# Reshaping a minibinder for an archaeal molybdopterin converting factor

The target is molybdopterin converting factor subunit 1 from an unclassified Candidatus Bathyarchaeota archaeon, possibly just one domain of it.

Target sequence: MKVKVRYYASFRDVTGKQEEWLDVPEGTTVQGIREHVRGLYESIARREQVLVAVNGAFPALDRVIEEGDDVAFFPPVSGG

Starting binder, 65 residues: NNETPEEAAKRDLVDGMLKVVRMGVRRAGKDEAKRRELIAKARKQLEKVDDSAEIPARLNAIAAQ

Backbone model:
Amino acid sequence: MKVKVRYYASFRDVTGKQEEWLDVPEGTTVQGIREHVRGLYESIARREQVLVAVNGAFPALDRVIEEGDDVAFFPPVSGG
Amino acid sequence: NNETPEEAAKRDLVDGMLKVVRMGVRRAGKDEAKRRELIAKARKQLEKVDDSAEIPARLNAIAAQ
Repeated sequence: MKVKVRYYASFRDVTGKQEEWLDVPEGTTVQGIREHVRGLYESIARREQVLVAVNGAFPALDRVIEEGDDVAFFPPVSGG
Repeated sequence: NNETPEEAAKRDLVDGMLKVVRMGVRRAGKDEAKRRELIAKARKQLEKVDDSAEIPARLNAIAAQ
């Protein structure tokens, strides 16, 4: 299935993109698509925590991604 | 405006997260339970980035749209 992903904050510079279409297996979870993106970009792969939102919500990692979902990637929060 | 690079990066992240939340609230439409859930979860995530009073105020404005 095809899923649109959007990159926010510094992830736009890291990927060189604001958004892209990814082809992922049906049944892919939030955790699964996060790992897929980490496999595409080494500078994202180096980060232990990557925040993912789906349709404006911050779901559990085991939420199944559906066709038509809007998936957003944010860099990890620095300690403040 | 003498914002540090670190402060600018935090603001950029917060702005992006709030933009995504606003979109989610619009998609929820008249479903008040879903709108409240979206805002509550967003608040928990945003508090990890920025604990200022600005965050609750901006989330309240989104909830009111």

The site on the target is largely hydrophobic, with Tyr8, Leu51 and Phe74 on strands and Ala9, Phe58, Pro75 and Val77 in loops. Its polar residues include Arg12, Gln49, Asn55 and Asp70. The starting binder engages it mainly through helix 1, where Leu13, Met17 and Val20 all meet target Phe74 and Asp12 forms a salt bridge with target Arg12.

All structures and binding changes here are computed predictions, not experimental observations. Each design makes substitutions in the best binder so far, called the template, and is compared with it.

## Asn1Ser, Val14Ile, Met23Glu and Ala28Met

What happens when these substitutions enter the starting binder together?

Result: Predicted affinity rises, and this design becomes the template. Only position 23, in helix 1, has steady contact with the target. Methionine rested against target Asp70, whereas glutamate pairs with target Arg6, despite the nearby like charge of Asp70. Binder Arg27 also gains a salt bridge to Asp70. Better charge pairing may help, but no single substitution can be credited.

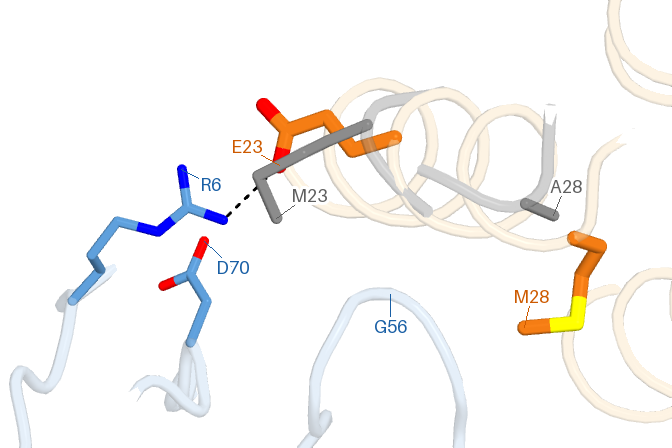
Met23Glu and Ala28Met near target Arg6, Gly56 and Asp70, with old side chains gray, new ones orange and target residues blue. In every panel, a dashed line is a polar contact in that particular model; the text follows the consensus of the predictions, so the two can differ.

## Ala53Glu and Leu59Met

How do longer side chains fare at these helix 3 positions?

Result: The pair is favored by the calculation and carried forward. Neither old residue made steady contact. Now the binder shifts, with Glu53 against target Gln49 and the flexible, nonpolar Met59 against target Phe58. Binder Ser52 meets target Pro76 and hydrogen-bonds to the backbone of target Val77, while Glu23 loses its salt bridge. The gain plausibly reflects closer involvement of helix 3.

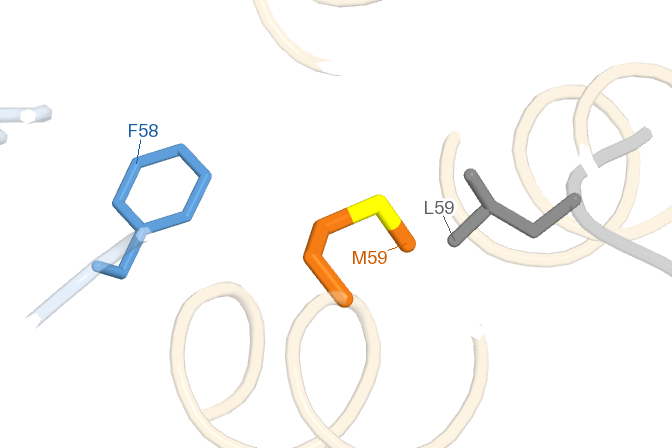
Leu59Met beside target Phe58, with the old binder laid onto the new pose.

## Val49Met, Glu53Gln, Pro56Tyr and Met59Ile

What comes of changing helix 3 and the loop before it?

Result: A large predicted loss. Binder positions 49 and 53 let go of target Val77 and Gln49, respectively, and Ile55 leaves target Leu51. Tyr56 still meets target Leu51 and Phe58, as proline did, and Ile59 stays on Phe58. The bulkier tyrosine may push its neighbors away, though the blame cannot be apportioned.

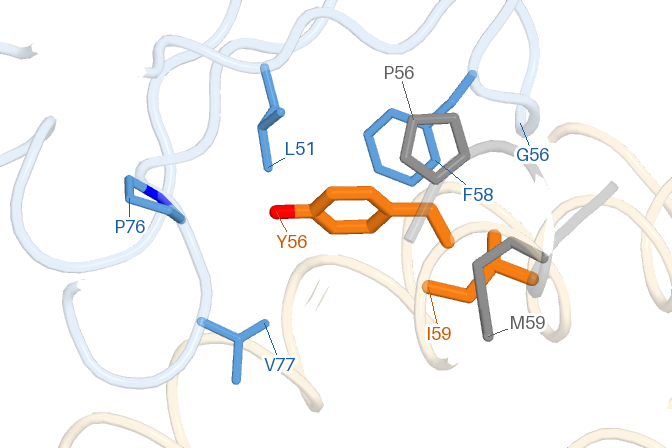
Pro56Tyr and Met59Ile with target Leu51, Gly56, Phe58, Pro76 and Val77.

## Arg27Asn

What does a short, neutral side chain do at this helix 1 position?

Result: The design underperforms in silico. Arginine lay against target Asn55 and formed a salt bridge with target Asp70, and asparagine keeps neither contact, probably for lack of reach. Binder Val20 also loses target Gly56. The return of the bridge between binder Glu23 and target Arg6 does not compensate.

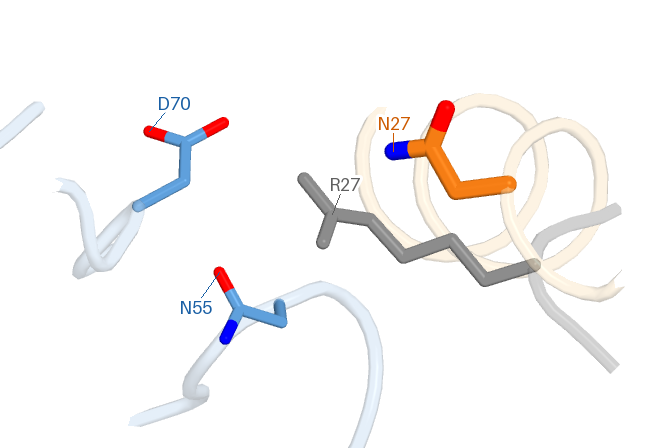
Arg27Asn with target Asn55 and Asp70.

## Gly24Leu, Asp50Tyr, Glu53Asp and Ile55Leu

How does the binder respond to changes spread over helix 1, the loop and helix 3?

Result: The set is strongly disfavored by the calculation, which cannot place the binder reliably. In the template, Gly24 skims target Asn55 and Gly56, Asp50 grazes target Val77, Glu53 meets target Gln49, and Ile55 sits against target Leu51 and Val77. Leucine may crowd the spot glycine occupied, but the cause remains unresolved.

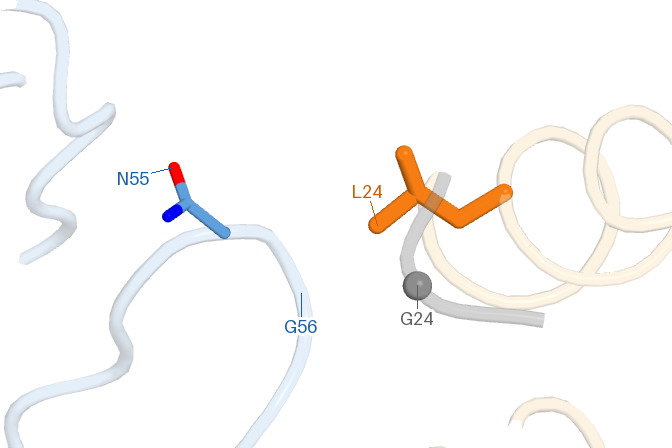
Gly24Leu near target Asn55 and Gly56, with the variant laid onto the template's pose.

## Met17Leu, Val20Gln, Pro56Tyr and Asn60Ile

What if interface residues change in both helix 1 and helix 3?

Result: Predicted affinity falls sharply, and no trustworthy binding arrangement emerges. Met17 had contacted target Phe74 and Val77, and Pro56 target Leu51 and Phe58. Glutamine brings a polar group to where Val20 met target Tyr8, Gly56 and Phe74. Isoleucine's side chain cannot hydrogen-bond to the backbone of target Phe58, Asn60's partner. Any of these changes could contribute.

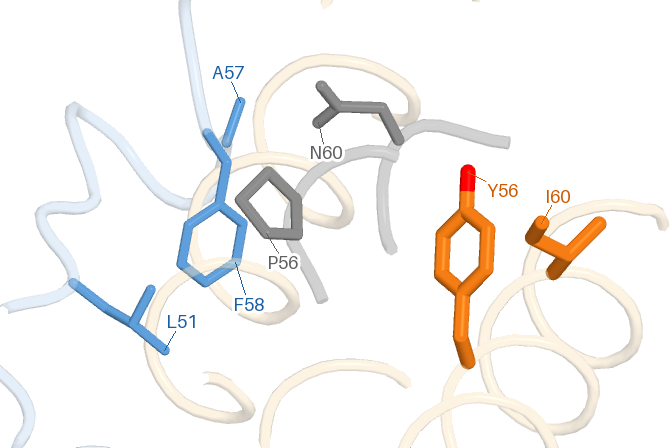
Asn60Ile and Pro56Tyr near target Leu51, Ala57 and Phe58, with the variant laid onto the template's pose.

## Met17Trp, Ser52Ile, Pro56Ile and Asn60Trp

How does the site receive larger hydrophobic residues at these positions?

Result: They are predicted to impair binding severely, leaving the binder's placement uncertain. All replace residues already in contact with the target, so crowding is plausible. The design also removes the polar side chains of Ser52 and Asn60, residues that hydrogen-bonded to the target backbone at Val77 and Phe58.

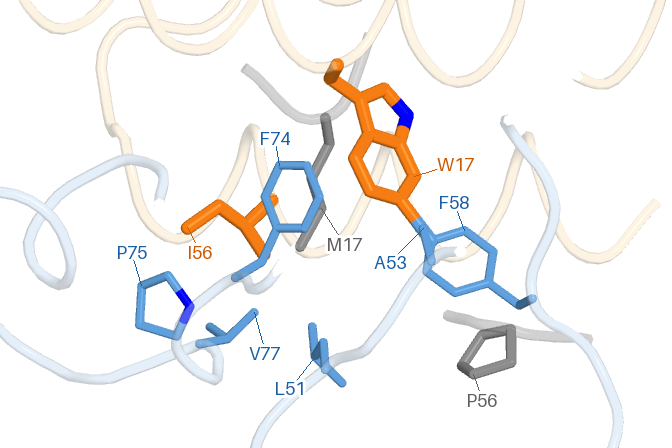
Met17Trp and Pro56Ile with target Leu51, Ala53, Phe58, Phe74, Pro75 and Val77.

## Asp51Ile

What follows from making this loop residue nonpolar?

Result: A large predicted loss. Aspartate hydrogen-bonded to target Gln49, while isoleucine finds no steady partner. The binder shifts, bringing its Val21 and Ala42 onto target Phe58 but pulling Ser52 from target Pro76 and Val77. Asp51 therefore seems to help position the start of helix 3.

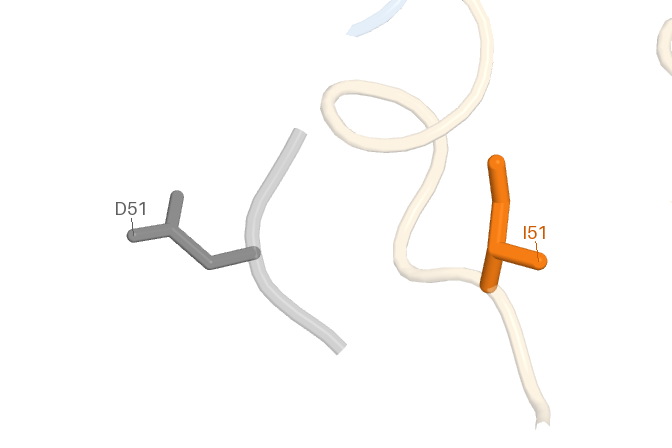
Asp51Ile, with the old binder laid onto the new pose.

## Arg27Tyr

How does an aromatic ring compare with arginine here?

Result: It underperforms badly in silico, with no dependable model of the complex. Tyrosine is uncharged and more rigid, and may fit poorly where arginine reached target Asn55 and Asp70. Its own contacts cannot be judged.

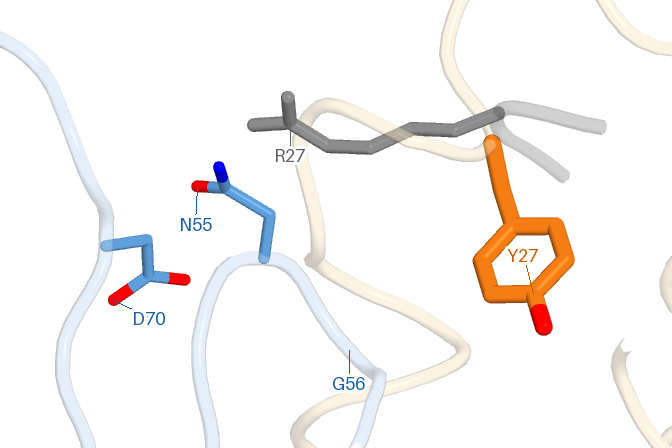
Arg27Tyr with target Asn55, Gly56 and Asp70.

## Glu53Ser

What is the effect of a small polar residue at this helix 3 position?

Result: Predicted affinity is essentially unchanged, and the template stays. Serine only brushes target Gln49, which glutamate rested against. Elsewhere, binder Ile55 gains target Phe58, and Arg27 trades its salt bridge with target Asp70 for a hydrogen bond to target Asn55. Neither the long side chain at 53 nor that bridge appears essential.

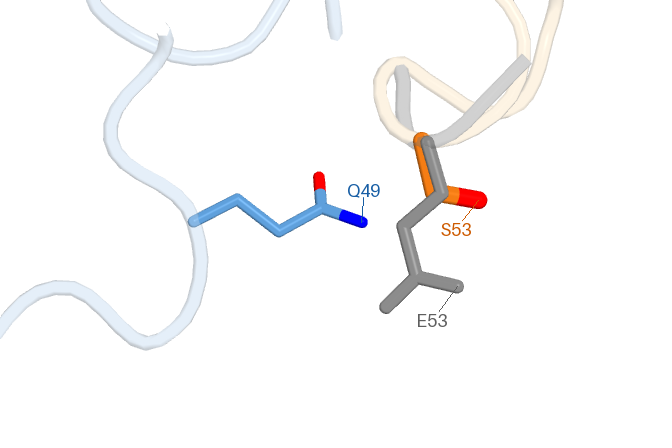
Glu53Ser beside target Gln49.

## Leu13Ala

What happens when this helix 1 side chain shrinks to a methyl group?

Result: The calculation disfavors it. Leucine touched target Ala9, Phe74, Pro75 and Val77, and alanine keeps only Val77. Binder Asp12 and Ile14 pick up neighboring contacts, but the hydrophobic patch is probably left underfilled.

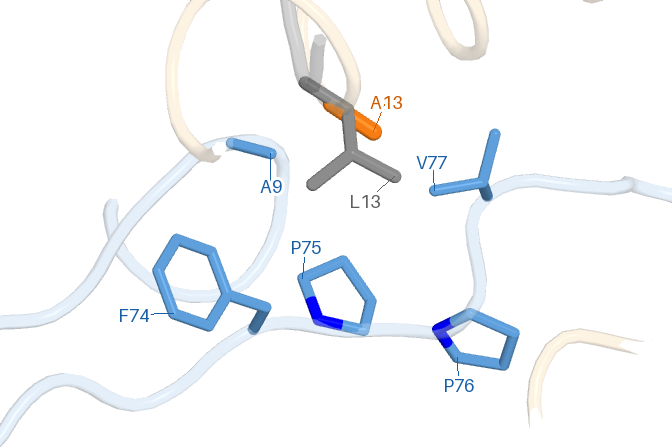
Leu13Ala with target Ala9, Phe74, Pro75, Pro76 and Val77.

## Arg27Lys

Is lysine interchangeable with arginine at this position?

Result: Predicted affinity falls. Lysine keeps the salt bridge with target Asp70 but loses target Asn55, and binder Val20 again leaves target Gly56. Positive charge alone seems insufficient, which suggests that arginine's broad, hydrogen-bonding tip matters.

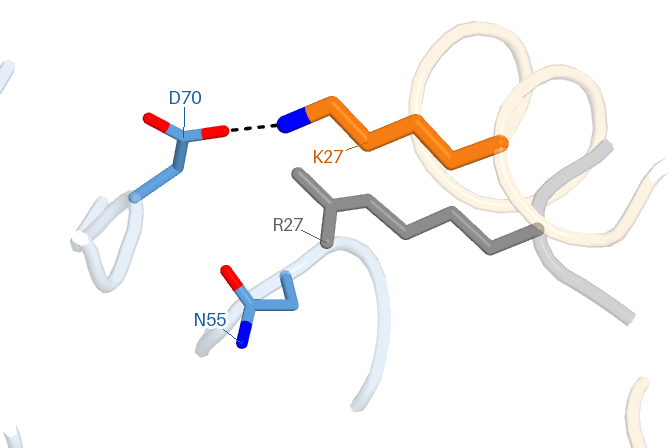
Arg27Lys with target Asn55 and Asp70.

## Val21Phe

What does a larger side chain do at this peripheral helix 1 position?

Result: It outperforms the template in silico and replaces it. Valine only grazed target Gly56 and Phe58, and phenylalanine merely grazes Gly56. Binder Arg27 swaps its bridge to target Asp70 for a hydrogen bond to target Asn55, and Ile55 gains target Phe58. The same changes accompanied the neutral Glu53Ser, so the contacts do not explain this gain.

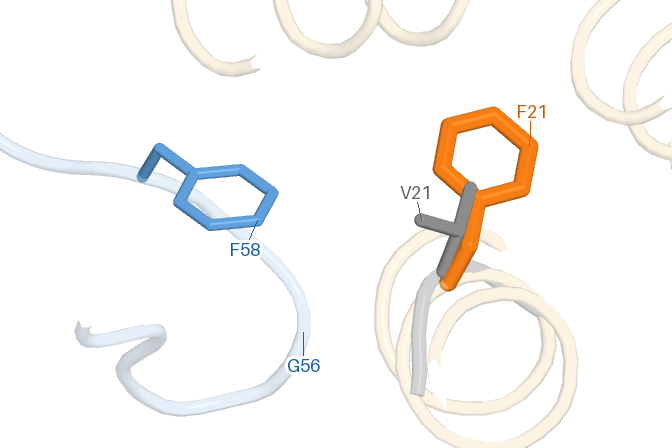
Val21Phe with target Gly56 and Phe58.

## Leu13Trp

How does tryptophan compare with leucine on the hydrophobic patch?

Result: The substitution is predicted to improve binding and joins the template. Tryptophan keeps target Ala9, Phe74, Pro75 and Val77, extends to target Leu51, and hydrogen-bonds to the backbone of Pro75. Target Phe58 gains binder Met17 and loses Ile55. The progression from alanine through leucine to tryptophan suggests that fuller coverage pays, perhaps helped by the indole's hydrogen-bond donor.

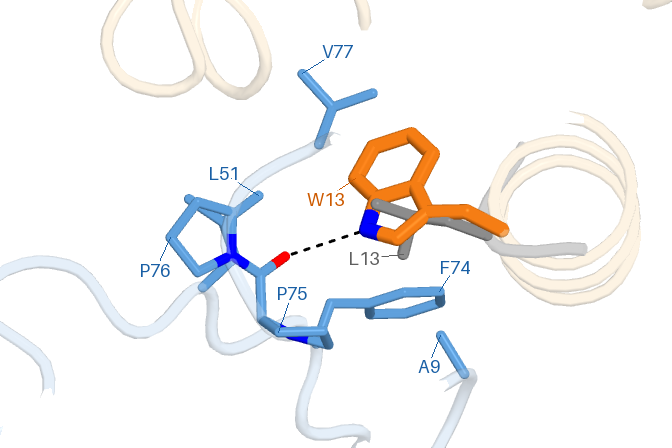
Leu13Trp with target Ala9, Leu51, Phe74, Pro75, Pro76 and Val77.

## Arg27Tyr alongside Trp13 and Phe21

How does tyrosine fare in the updated template?

Result: Again, the predicted loss is large. Tyrosine lies against target Asn55 but lacks arginine's hydrogen bond to it. The binder shifts, separating Trp13 from target Leu51 and Ser52 from target Pro76 and Val77. Simply touching Asn55 appears not to be enough.

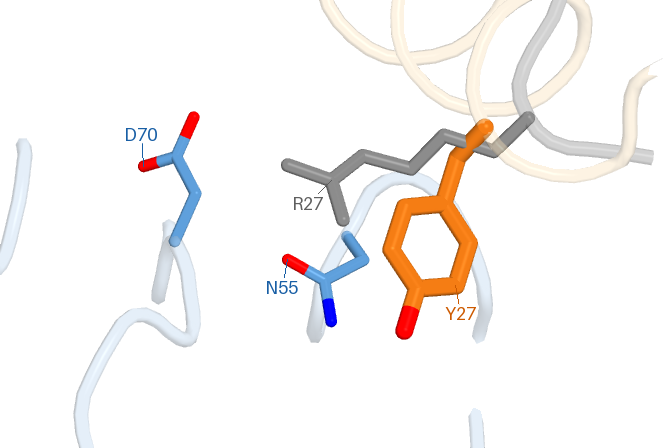
Arg27Tyr with target Asn55 and Asp70.

## Ile55Thr and Pro56Tyr

What do hydroxyl-bearing residues do at these adjacent helix 3 positions?

Result: The calculation strongly disfavors the pair. Ile55 had met target Leu51 and Val77, and Pro56 target Leu51 and Phe58. Neither replacement holds a steady contact, and the binder moves, releasing Ser52 too. This surface seems to suit compact nonpolar residues, although neither substitution is tested alone.

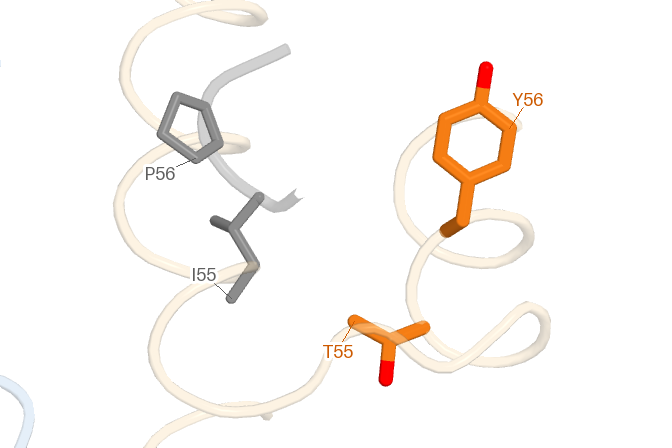
Ile55Thr and Pro56Tyr, with the old binder laid onto the new pose.

## Glu6Gln, Phe21Met, Arg27Gln and Asp50Ile

What results from removing these charges and the ring at position 21?

Result: Predicted affinity drops steeply. Position 6 stays off the target, and Met21 skims target Gly56 as phenylalanine did. Gln27 only brushes target Asn55, without the hydrogen bond, and Ile50 loses aspartate's light touch on target Val77. Binder Trp13 also leaves target Leu51. Losing Arg27 is a likely contributor, given its other replacements.

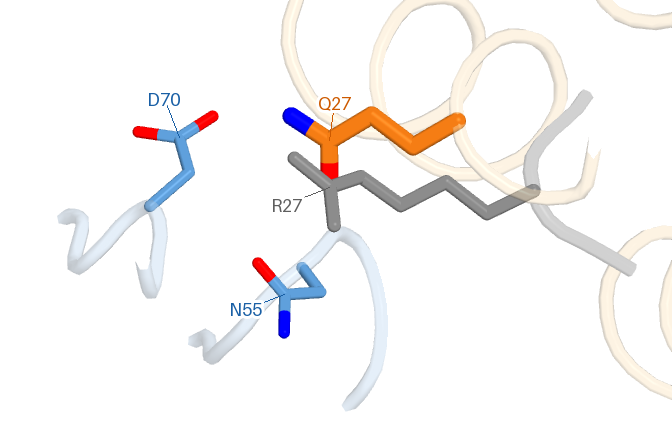
Arg27Gln with target Asn55 and Asp70.

## The final design and what this target wants

The best design is the template established by Leu13Trp. It also carries Asn1Ser, Val14Ile, Val21Phe, Met23Glu, Ala28Met, Ala53Glu and Leu59Met. It far outperforms the starting binder in silico, and its interface is modelled with confidence.

Final sequence: SNETPEEAAKRDWIDGMLKVFREGVRRMGKDEAKRRELIAKARKQLEKVDDSEEIPARMNAIAAQ

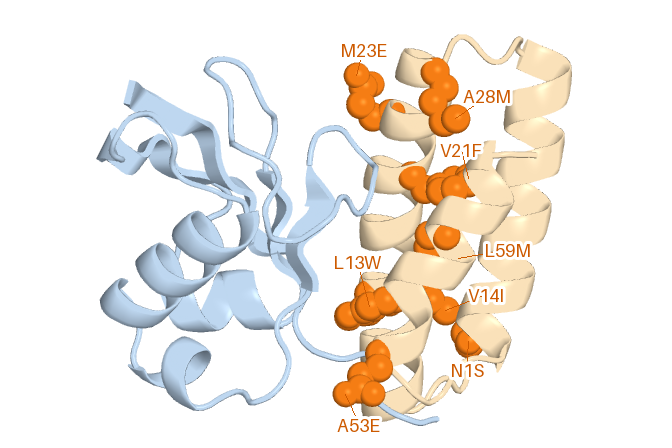
The final complex, with the target pale blue, the binder pale orange and side chains that differ from the start as orange spheres.

In helix 1, the predictions favor tryptophan at 13, covering the patch around target Phe74 and bonding to the backbone of target Pro75. Nonpolar Met17 and Val20 extend that coverage, and Asp12 pairs with target Arg12. Phenylalanine is favored at 21, for unclear reasons. Arginine at 27, against target Asn55, is preferred to every replacement tried.

In the loop and helix 3, they favor Asp51 for its hydrogen bond to target Gln49, while position 53 accepts glutamate or serine. The best model has nonpolar Ile55, Pro56 and Met59 over target Leu51 and Phe58, flanked by Ser52 and Asn60 bonding to the target backbone. Evidence for those residues comes only from combined substitutions.

The predictions argue against shrinking position 13, replacing Arg27 or making position 51 hydrophobic. Bulk at 56 also looks risky, since every design that replaces Pro56, always alongside other changes, suffers a large predicted loss.